# Editing a nanobody against a chemotaxis histidine kinase

The target was a chemotaxis protein histidine kinase from Paracoccaceae, possibly just one domain of it.

Target sequence: MMDWDRIEELRSEVGQEDFLEVVELFLAEVDEVVERLTANANPENYEAEFHFLKGSALNLGLAEFARACSEAEKLAASGKAETICVADPILIYADSKSALLGFLETGAAA

Starting nanobody, numbered sequentially along the chain: QVQLVESGGGLVQAGGSLRLSCAASERIPDTNPMGWFRQAPGKEREFVAAIGLFGKRTDYADSVKGRFTISRDNNKNTISLQMNSLKPEDTAVYYCAASRRVFYGTKPEDYDHWGQGTQVTVSS

Co-folded model of the target and the binder:
């Protein structure tokens, strides 16, 4: 589900002092897209939206979410956007976000 | 409206070096990537390098890794591309790009602001 090595790599890249802010910025941008997919899905936008979600997920180490977004992006790119069930990546994101926030809580205490 | 202005292009012999600069008319947040793309005649615009996340993350296309270095200066309105060990295949128009988002992409579609480009020509 999570790539914890990537999450630690991100912390090393940006430094402990900036790490939480960077994670929060990525999550805010992902949350905005996921909210739009939940409320007003438009298959014409899926290739671009899932490309964005995949890239942000990889940066945050959300490995299962990145995989789900990559599959959705591929389907959209091949003209099969209408076959994509957006509920699946949305549920994966919810679980992944919860795991990441739990990790941040523990990391802040250490 | 953000304007990006490239400079430093020119003609150089293979094995030589050039340093490109890109100045933004307005401040781009330090978290948001700025980068370089290039386009050779008859080819699509391709990713070269990007810098983001407070200047602490850099990415390079495989073809330039080890030879090119992207940097962002202290005032953060300017990025540079140091190009060493230049090859004829590096000949292209080089474009500066900037994003309005923290999202770190390598496709031209991932960037919101573009310069007009500067020509780099590497002779054999």
């Amino acid at each position: 589900m999570m790539d914890w090595d990537r999450i630690e790599e991100l912390r090393s890249e940006v430094g402990q002092e900036d790490f939480l802010e960077v994670v929060e910025l990525f999550l805010a941008e992902v949350d905005e897209v996921v909210e739009r997919l939940t409320a007003n899905a438009n298959p014409e936008n899926y290739e671009a939206e899932f490309h964005f979600l995949k890239g942000s997920a990889l940066n945050l180490g959300l490995a299962e979410f990145a995989r789900a977004c990559s599959e959705a992006e591929k389907l959209a790119a091949s003209g099969k956007a209408e076959t994509i069930c957006v509920a699946d990546p949305i549920l994966i994101y919810a679980d992944s976000k919860s795991a990441l926030l739990g990790f941040l809580e523990t990391g802040a205490a250490a | 409206q953000v304007q990006l202005v490239e400079s430093g292009g020119g003609l150089v012999q293979a094995g030589g070096s050039l340093r490109l600069s890109c100045a933004a008319s307005e401040r781009i947040p330090d978290t948001n990537p700025m980068g370089w793309f290039r386009q050779a005649p008859g080819k699509e615009r391709e990713f070269v390098a990007a810098i983001g996340l407070f200047g602490k993350r850099t990415d390079y296309a495989d073809s330039v890794k080890g030879r090119f270095t992207i940097s962002r200066d202290n005032n953060k309105n300017t990025i540079s591309l140091q190009m060493n060990s230049l090859k004829p295949e590096d000949t292209a128009v080089y474009y500066c790009a900037a994003s309005r988002r923290v999202f770190y992409g390598t496709k031209p579609e991932d960037y919101d602001h573009w310069g007009q480009g500067t020509q780099v020509t590497v002779s054999s």

All structures and effects on binding here are a model's predictions, plausible but unmeasured.

Design 1. The edits p.Leu53Phe + p.Arg57Gly, both in CDR2, were predicted to be severely damaging relative to the starting nanobody, which remained the template. Binder Leu53 had nestled against target Val14, Val22 and Phe26, and binder Arg57 had hydrogen-bonded to target Asn59. No reliable pose emerged, so crowding by the ring and loss of that bond were only possible explanations.

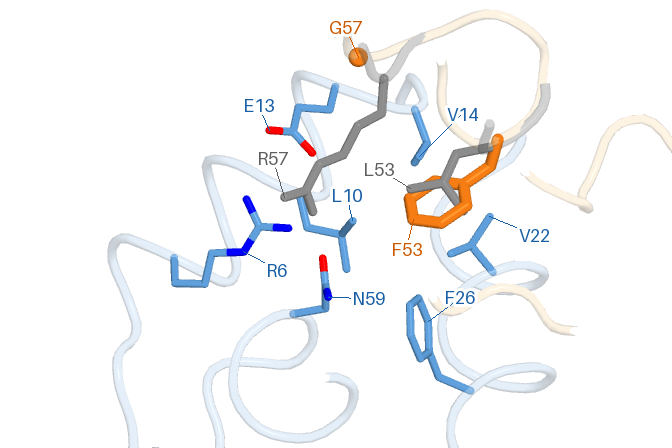
The edits p.Leu53Phe + p.Arg57Gly, with old side chains gray, new ones orange, and target residues including Val14, Phe26 and Asn59 blue. The close-ups each come from a single predicted structure, whose polar contacts are dashed; a bond that most other predictions lack is treated as absent in the text.

Design 2. With p.Lys56Arg + p.Phe103Leu, the nanobody underperformed badly in silico. Its Lys56 (CDR2) had hydrogen-bonded to the backbone of target Val14 and formed salt bridges with Glu17 and Asp18. Its Phe103 (CDR3) had covered target Phe52 and Gly55. Charge and hydrophobicity were conserved, yet the complex could not be modelled confidently.

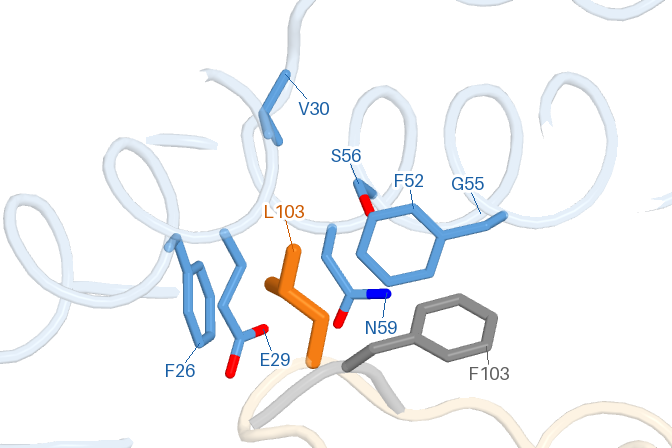
The p.Phe103Leu edit near target Phe52 and Gly55.

Design 3. At the same positions, p.Lys56His + p.Phe103Val was predicted to be strongly deleterious, and placement was again uncertain. Histidine, shorter and mostly uncharged, would struggle to replace lysine's salt bridges, while valine offers much less surface than phenylalanine.

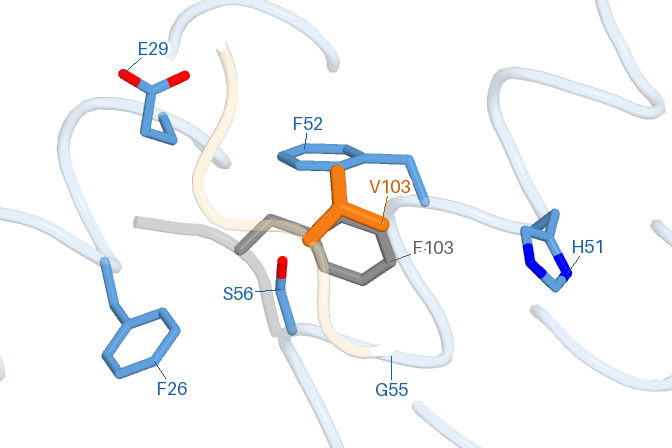
The p.Phe103Val edit with target Phe26, Phe52 and Gly55.

Design 4. The pair p.Lys56Arg + p.Asp110Arg fell far below the template in silico, without a dependable pose. Binder Asp110 in CDR3 had hydrogen-bonded to target His51, and arginine reversed its charge. The shared edit with design 2 cast suspicion on Arg56 without isolating it.

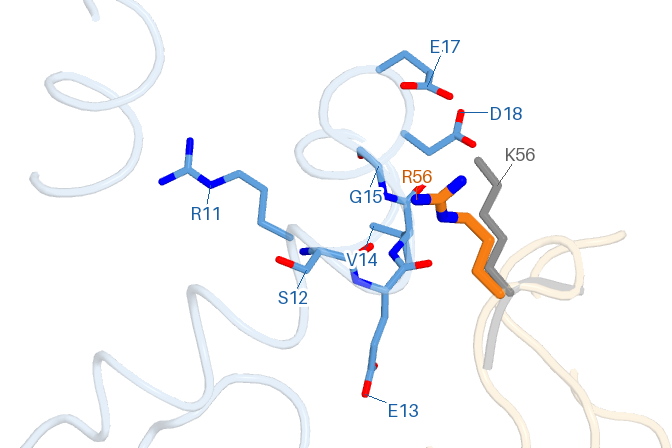
The p.Lys56Arg edit, laid onto the earlier design's pose, near target Val14, Glu17 and Asp18.

Design 5. Combining p.Val102Pro + p.Phe103Leu was predicted to be highly damaging. Binder Val102 in CDR3 had rested on target Leu25, Phe26 and Glu29, with a backbone hydrogen bond to Glu29. Proline lacks an amide hydrogen and restricts the backbone, which might explain why no convincing complex appeared.

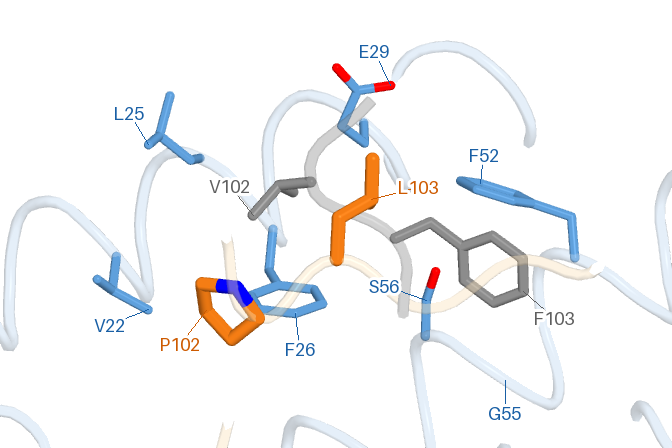
The edits p.Val102Pro + p.Phe103Leu beside target Leu25, Phe26, Glu29 and Phe52.

Design 6. The model rated p.Val102Lys + p.Tyr104Leu as very deleterious and found no trustworthy pose. Binder Tyr104 in CDR3 had only grazed target Asn59, so the likelier cause was placing a charged lysine against hydrophobic target Leu25 and Phe26.

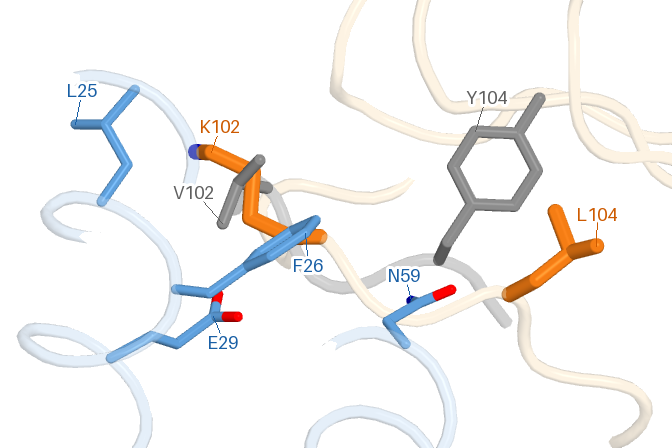
The edits p.Val102Lys + p.Tyr104Leu with target Leu25, Phe26, Glu29 and Asn59.

Design 7. In CDR2, p.Leu53Tyr + p.Phe54Trp underperformed by a wide margin in silico. Binder Tyr53 kept target Val14 and Phe26, lost Val22, reached Leu10 and hydrogen-bonded to Asn59. Binder Trp54 added target Glu21 to phenylalanine's contacts with Asp18 and Val22. These contacts did not explain the drop.

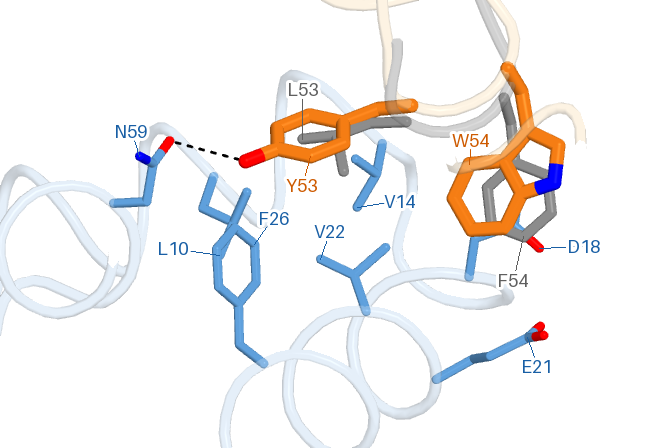
The edits p.Leu53Tyr + p.Phe54Trp among target Leu10, Val14, Glu21 and Val22.

Design 8. A heavily damaging effect was predicted for p.Val102Leu + p.Asp110Leu, which could not be placed with confidence. Leucine at binder position 102 stayed hydrophobic but lost valine's beta branching. At 110, its side chain could not hydrogen-bond to target His51. Either might have mattered.

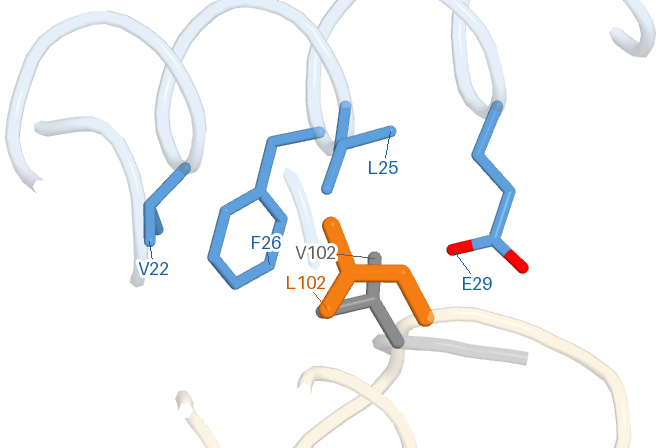
The p.Val102Leu edit beside target Val22, Leu25, Phe26 and Glu29.

Design 9. The combination p.Leu53Tyr + p.Tyr104Ser was predicted to be neutral, and the template was kept. Binder Tyr53 retained leucine's three partners, added target Leu10 and hydrogen-bonded to Glu13, while Ser104 made no lasting contact. Possibly offsetting the gains, binder Lys56 lost its salt bridge to target Glu17, and binder Phe103 its backbone bond to Glu29. In hindsight, design 7 probably suffered from Trp54 or from the two rings together.

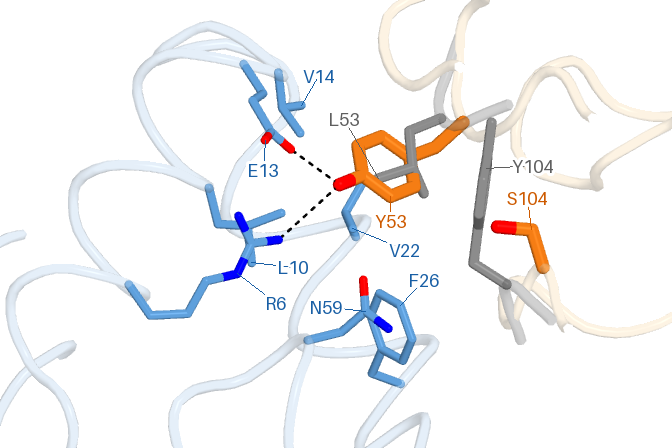
The edits p.Leu53Tyr + p.Tyr104Ser with target Leu10, Glu13, Val14 and Asn59.

Design 10. Introducing p.Thr31Asn + p.Val102Ser was predicted to be severely deleterious. Binder Thr31 (CDR1) and Val102 had both leaned on target Leu25. Their more polar replacements presumably covered that leucine poorly, although there was no reliable structure to confirm it.

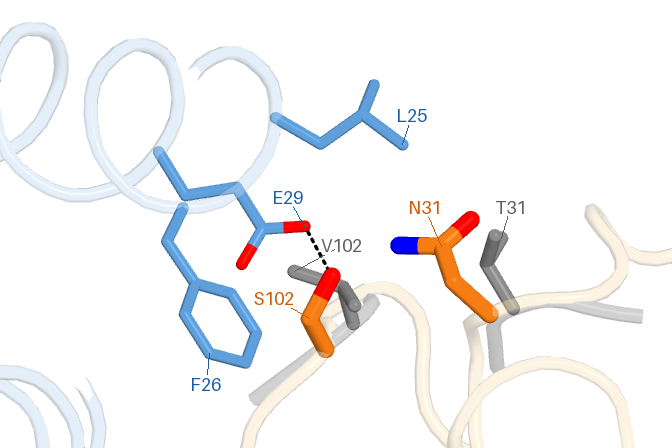
The edits p.Thr31Asn + p.Val102Ser near target Leu25, Phe26 and Glu29.

Design 11. The variant p.Arg57Tyr + p.Asp110Tyr greatly underperformed in silico, leaving its pose unresolved. Bulky rings replaced the binder's hydrogen-bond partners for target Asn59 and His51. Tyrosine can hydrogen-bond too, but perhaps not with the geometry needed here.

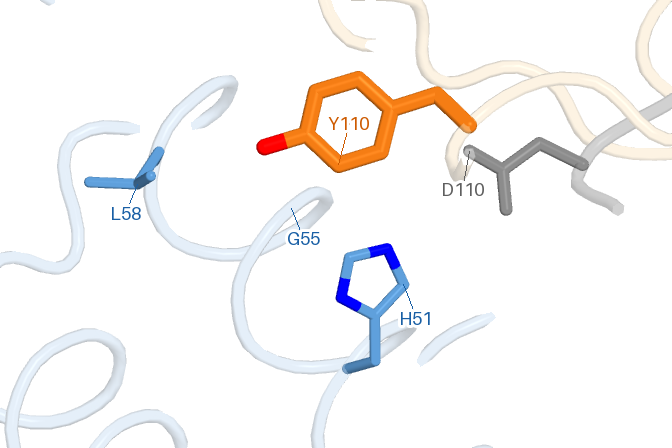
The p.Asp110Tyr edit near target His51, Gly55 and Leu58.

Design 12. For p.Lys56Arg + p.Phe103Gly, the prediction was strongly damaging, with no credible complex. Glycine removed the side chain covering target Phe52 and Gly55 and probably loosened CDR3. Arginine may also have fitted poorly where lysine met the backbone of target Val14.

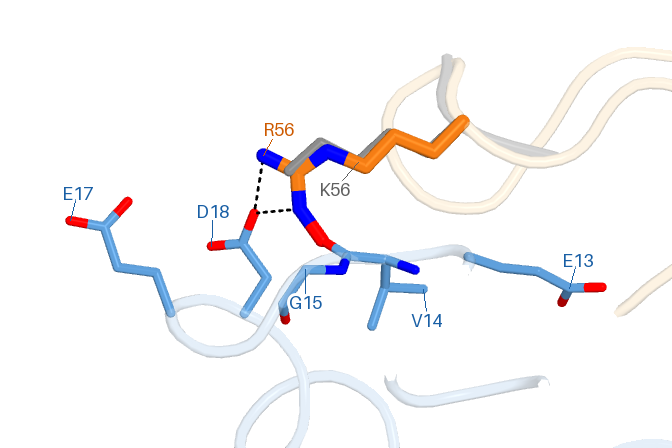
The p.Lys56Arg edit beside target Val14, Glu17 and Asp18.

Design 13. The edits p.Val102Ile + p.Tyr104Gln were predicted to be beneficial, and this became the template. Binder Ile102 preserved valine's contacts and backbone bond while also reaching target Val22. Gln104 made no stable contact. Elsewhere, binder Arg57 settled against target Glu13, and binder Phe103 lost its backbone bond to Glu29. Extra hydrophobic surface with beta branching intact plausibly helped, though neither edit was tested alone.

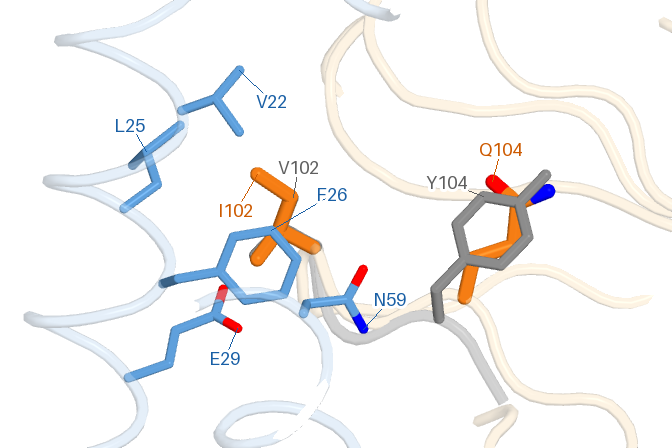
The edits p.Val102Ile + p.Tyr104Gln with target Val22, Leu25, Phe26 and Asn59.

Design 14. Adding p.Phe54His + p.Phe103Leu outperformed the new template in silico, and both edits were carried forward. Binder His54 kept target Asp18, gave up Val22 and hydrogen-bonded to Glu21, suggesting that a polar ring suited this acidic patch. Binder Leu103 covered target Phe52 and Gly55 as phenylalanine had. Designs 2 and 5 therefore probably reflected leucine's partner edits or the earlier background.

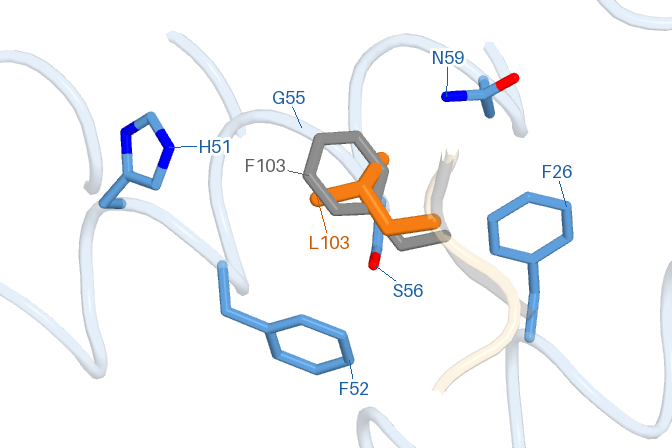
The p.Phe103Leu edit facing target Phe52 and Gly55.

Design 15. On that template, p.Leu53Phe + p.Leu103Val was predicted to be highly deleterious. Binder Phe53 kept target Val14 but traded Val22 for Leu10 and Phe26. Binder Val103 kept target Phe52 but traded Gly55 for Phe26 and Ser56. Binder Arg57 also lost its packing and salt bridge with target Glu13, so the loops may have shifted unfavorably.

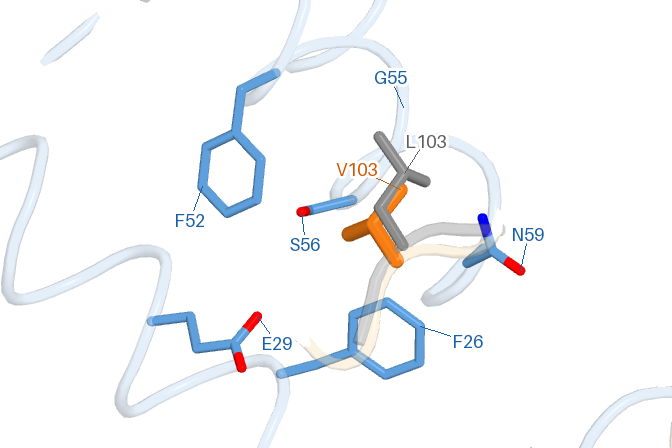
The p.Leu103Val edit among target Phe26, Phe52, Gly55 and Ser56.

Design 16. The pair p.Asn32His + p.Lys107Arg was predicted to be advantageous and became the template. Neither old residue had held a steady contact in the preceding template. Now binder His32 (CDR1) hydrogen-bonded to target Glu29, and binder Arg107 (CDR3) lay against target His51 and hydrogen-bonded to it, while Asp110 lost its bond there. Binder Arg101 exchanged packing on target Glu29 for a salt bridge with Glu49, and Ile102 lost Val22. The new polar contacts apparently outweighed the losses.

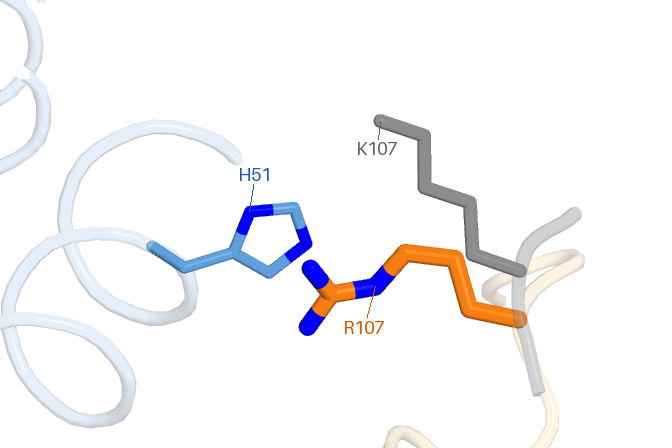
The p.Lys107Arg edit beside target His51.

Design 17. With p.Arg57Lys + p.Ile102Phe, the design underperformed drastically in silico and had no reliable pose. Binder Arg57 had engaged both target Glu13 and Asn59, which lysine's single amino group might not manage. Phenylalanine may have been too large for isoleucine's place against target Leu25 and Phe26.

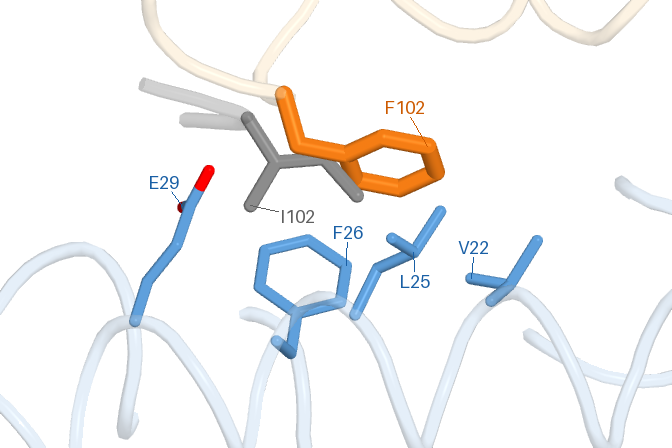
The p.Ile102Phe edit near target Val22, Leu25, Phe26 and Glu29.

Design 16 was the best overall and far outperformed the start in silico, with a confidently modelled interface. It carried p.Asn32His + p.Phe54His + p.Val102Ile + p.Phe103Leu + p.Tyr104Gln + p.Lys107Arg.

Final sequence: QVQLVESGGGLVQAGGSLRLSCAASERIPDTHPMGWFRQAPGKEREFVAAIGLHGKRTDYADSVKGRFTISRDNNKNTISLQMNSLKPEDTAVYYCAASRRILQGTRPEDYDHWGQGTQVTVSS

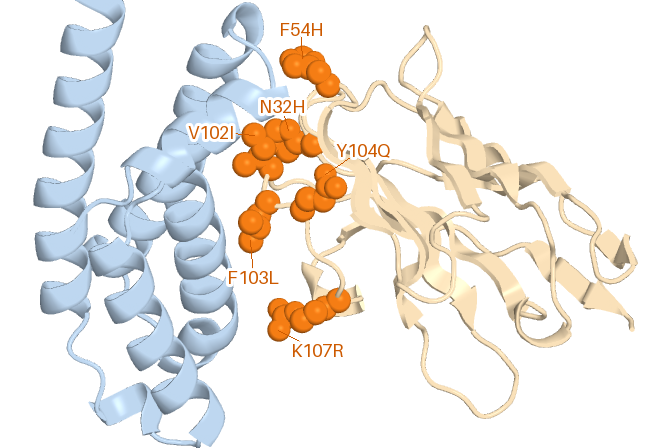
The final complex, with the target pale blue, the binder pale orange and side chains differing from the start as orange spheres.

On this helical target, the predictions favored medium-sized aliphatic side chains at the center: binder Leu53 on target Val14 and Val22, Ile102 on Leu25 and Phe26, and Leu103 on Phe52 and Gly55. Binder Thr31 added cover for target Leu25, and the backbone at 102 bonded to Glu29.

Around that core, they favored polar and basic partners for a mostly acidic rim: binder His32 for target Glu29, His54 for Glu21, Lys56 for Asp18 and the Val14 backbone, Arg57 for Glu13 and Asn59, Arg101 for Glu49, and Arg107 for His51. Binder position 104 appeared permissive.

Since edits always came in pairs, the warnings are tentative. The predictions argued against replacing binder Lys56 or Arg57, even conservatively, and against anything tried at 102 other than valine or isoleucine. They also disfavored valine or glycine at 103, phenylalanine at 53, tryptophan at 54, and arginine, leucine or tyrosine at 110.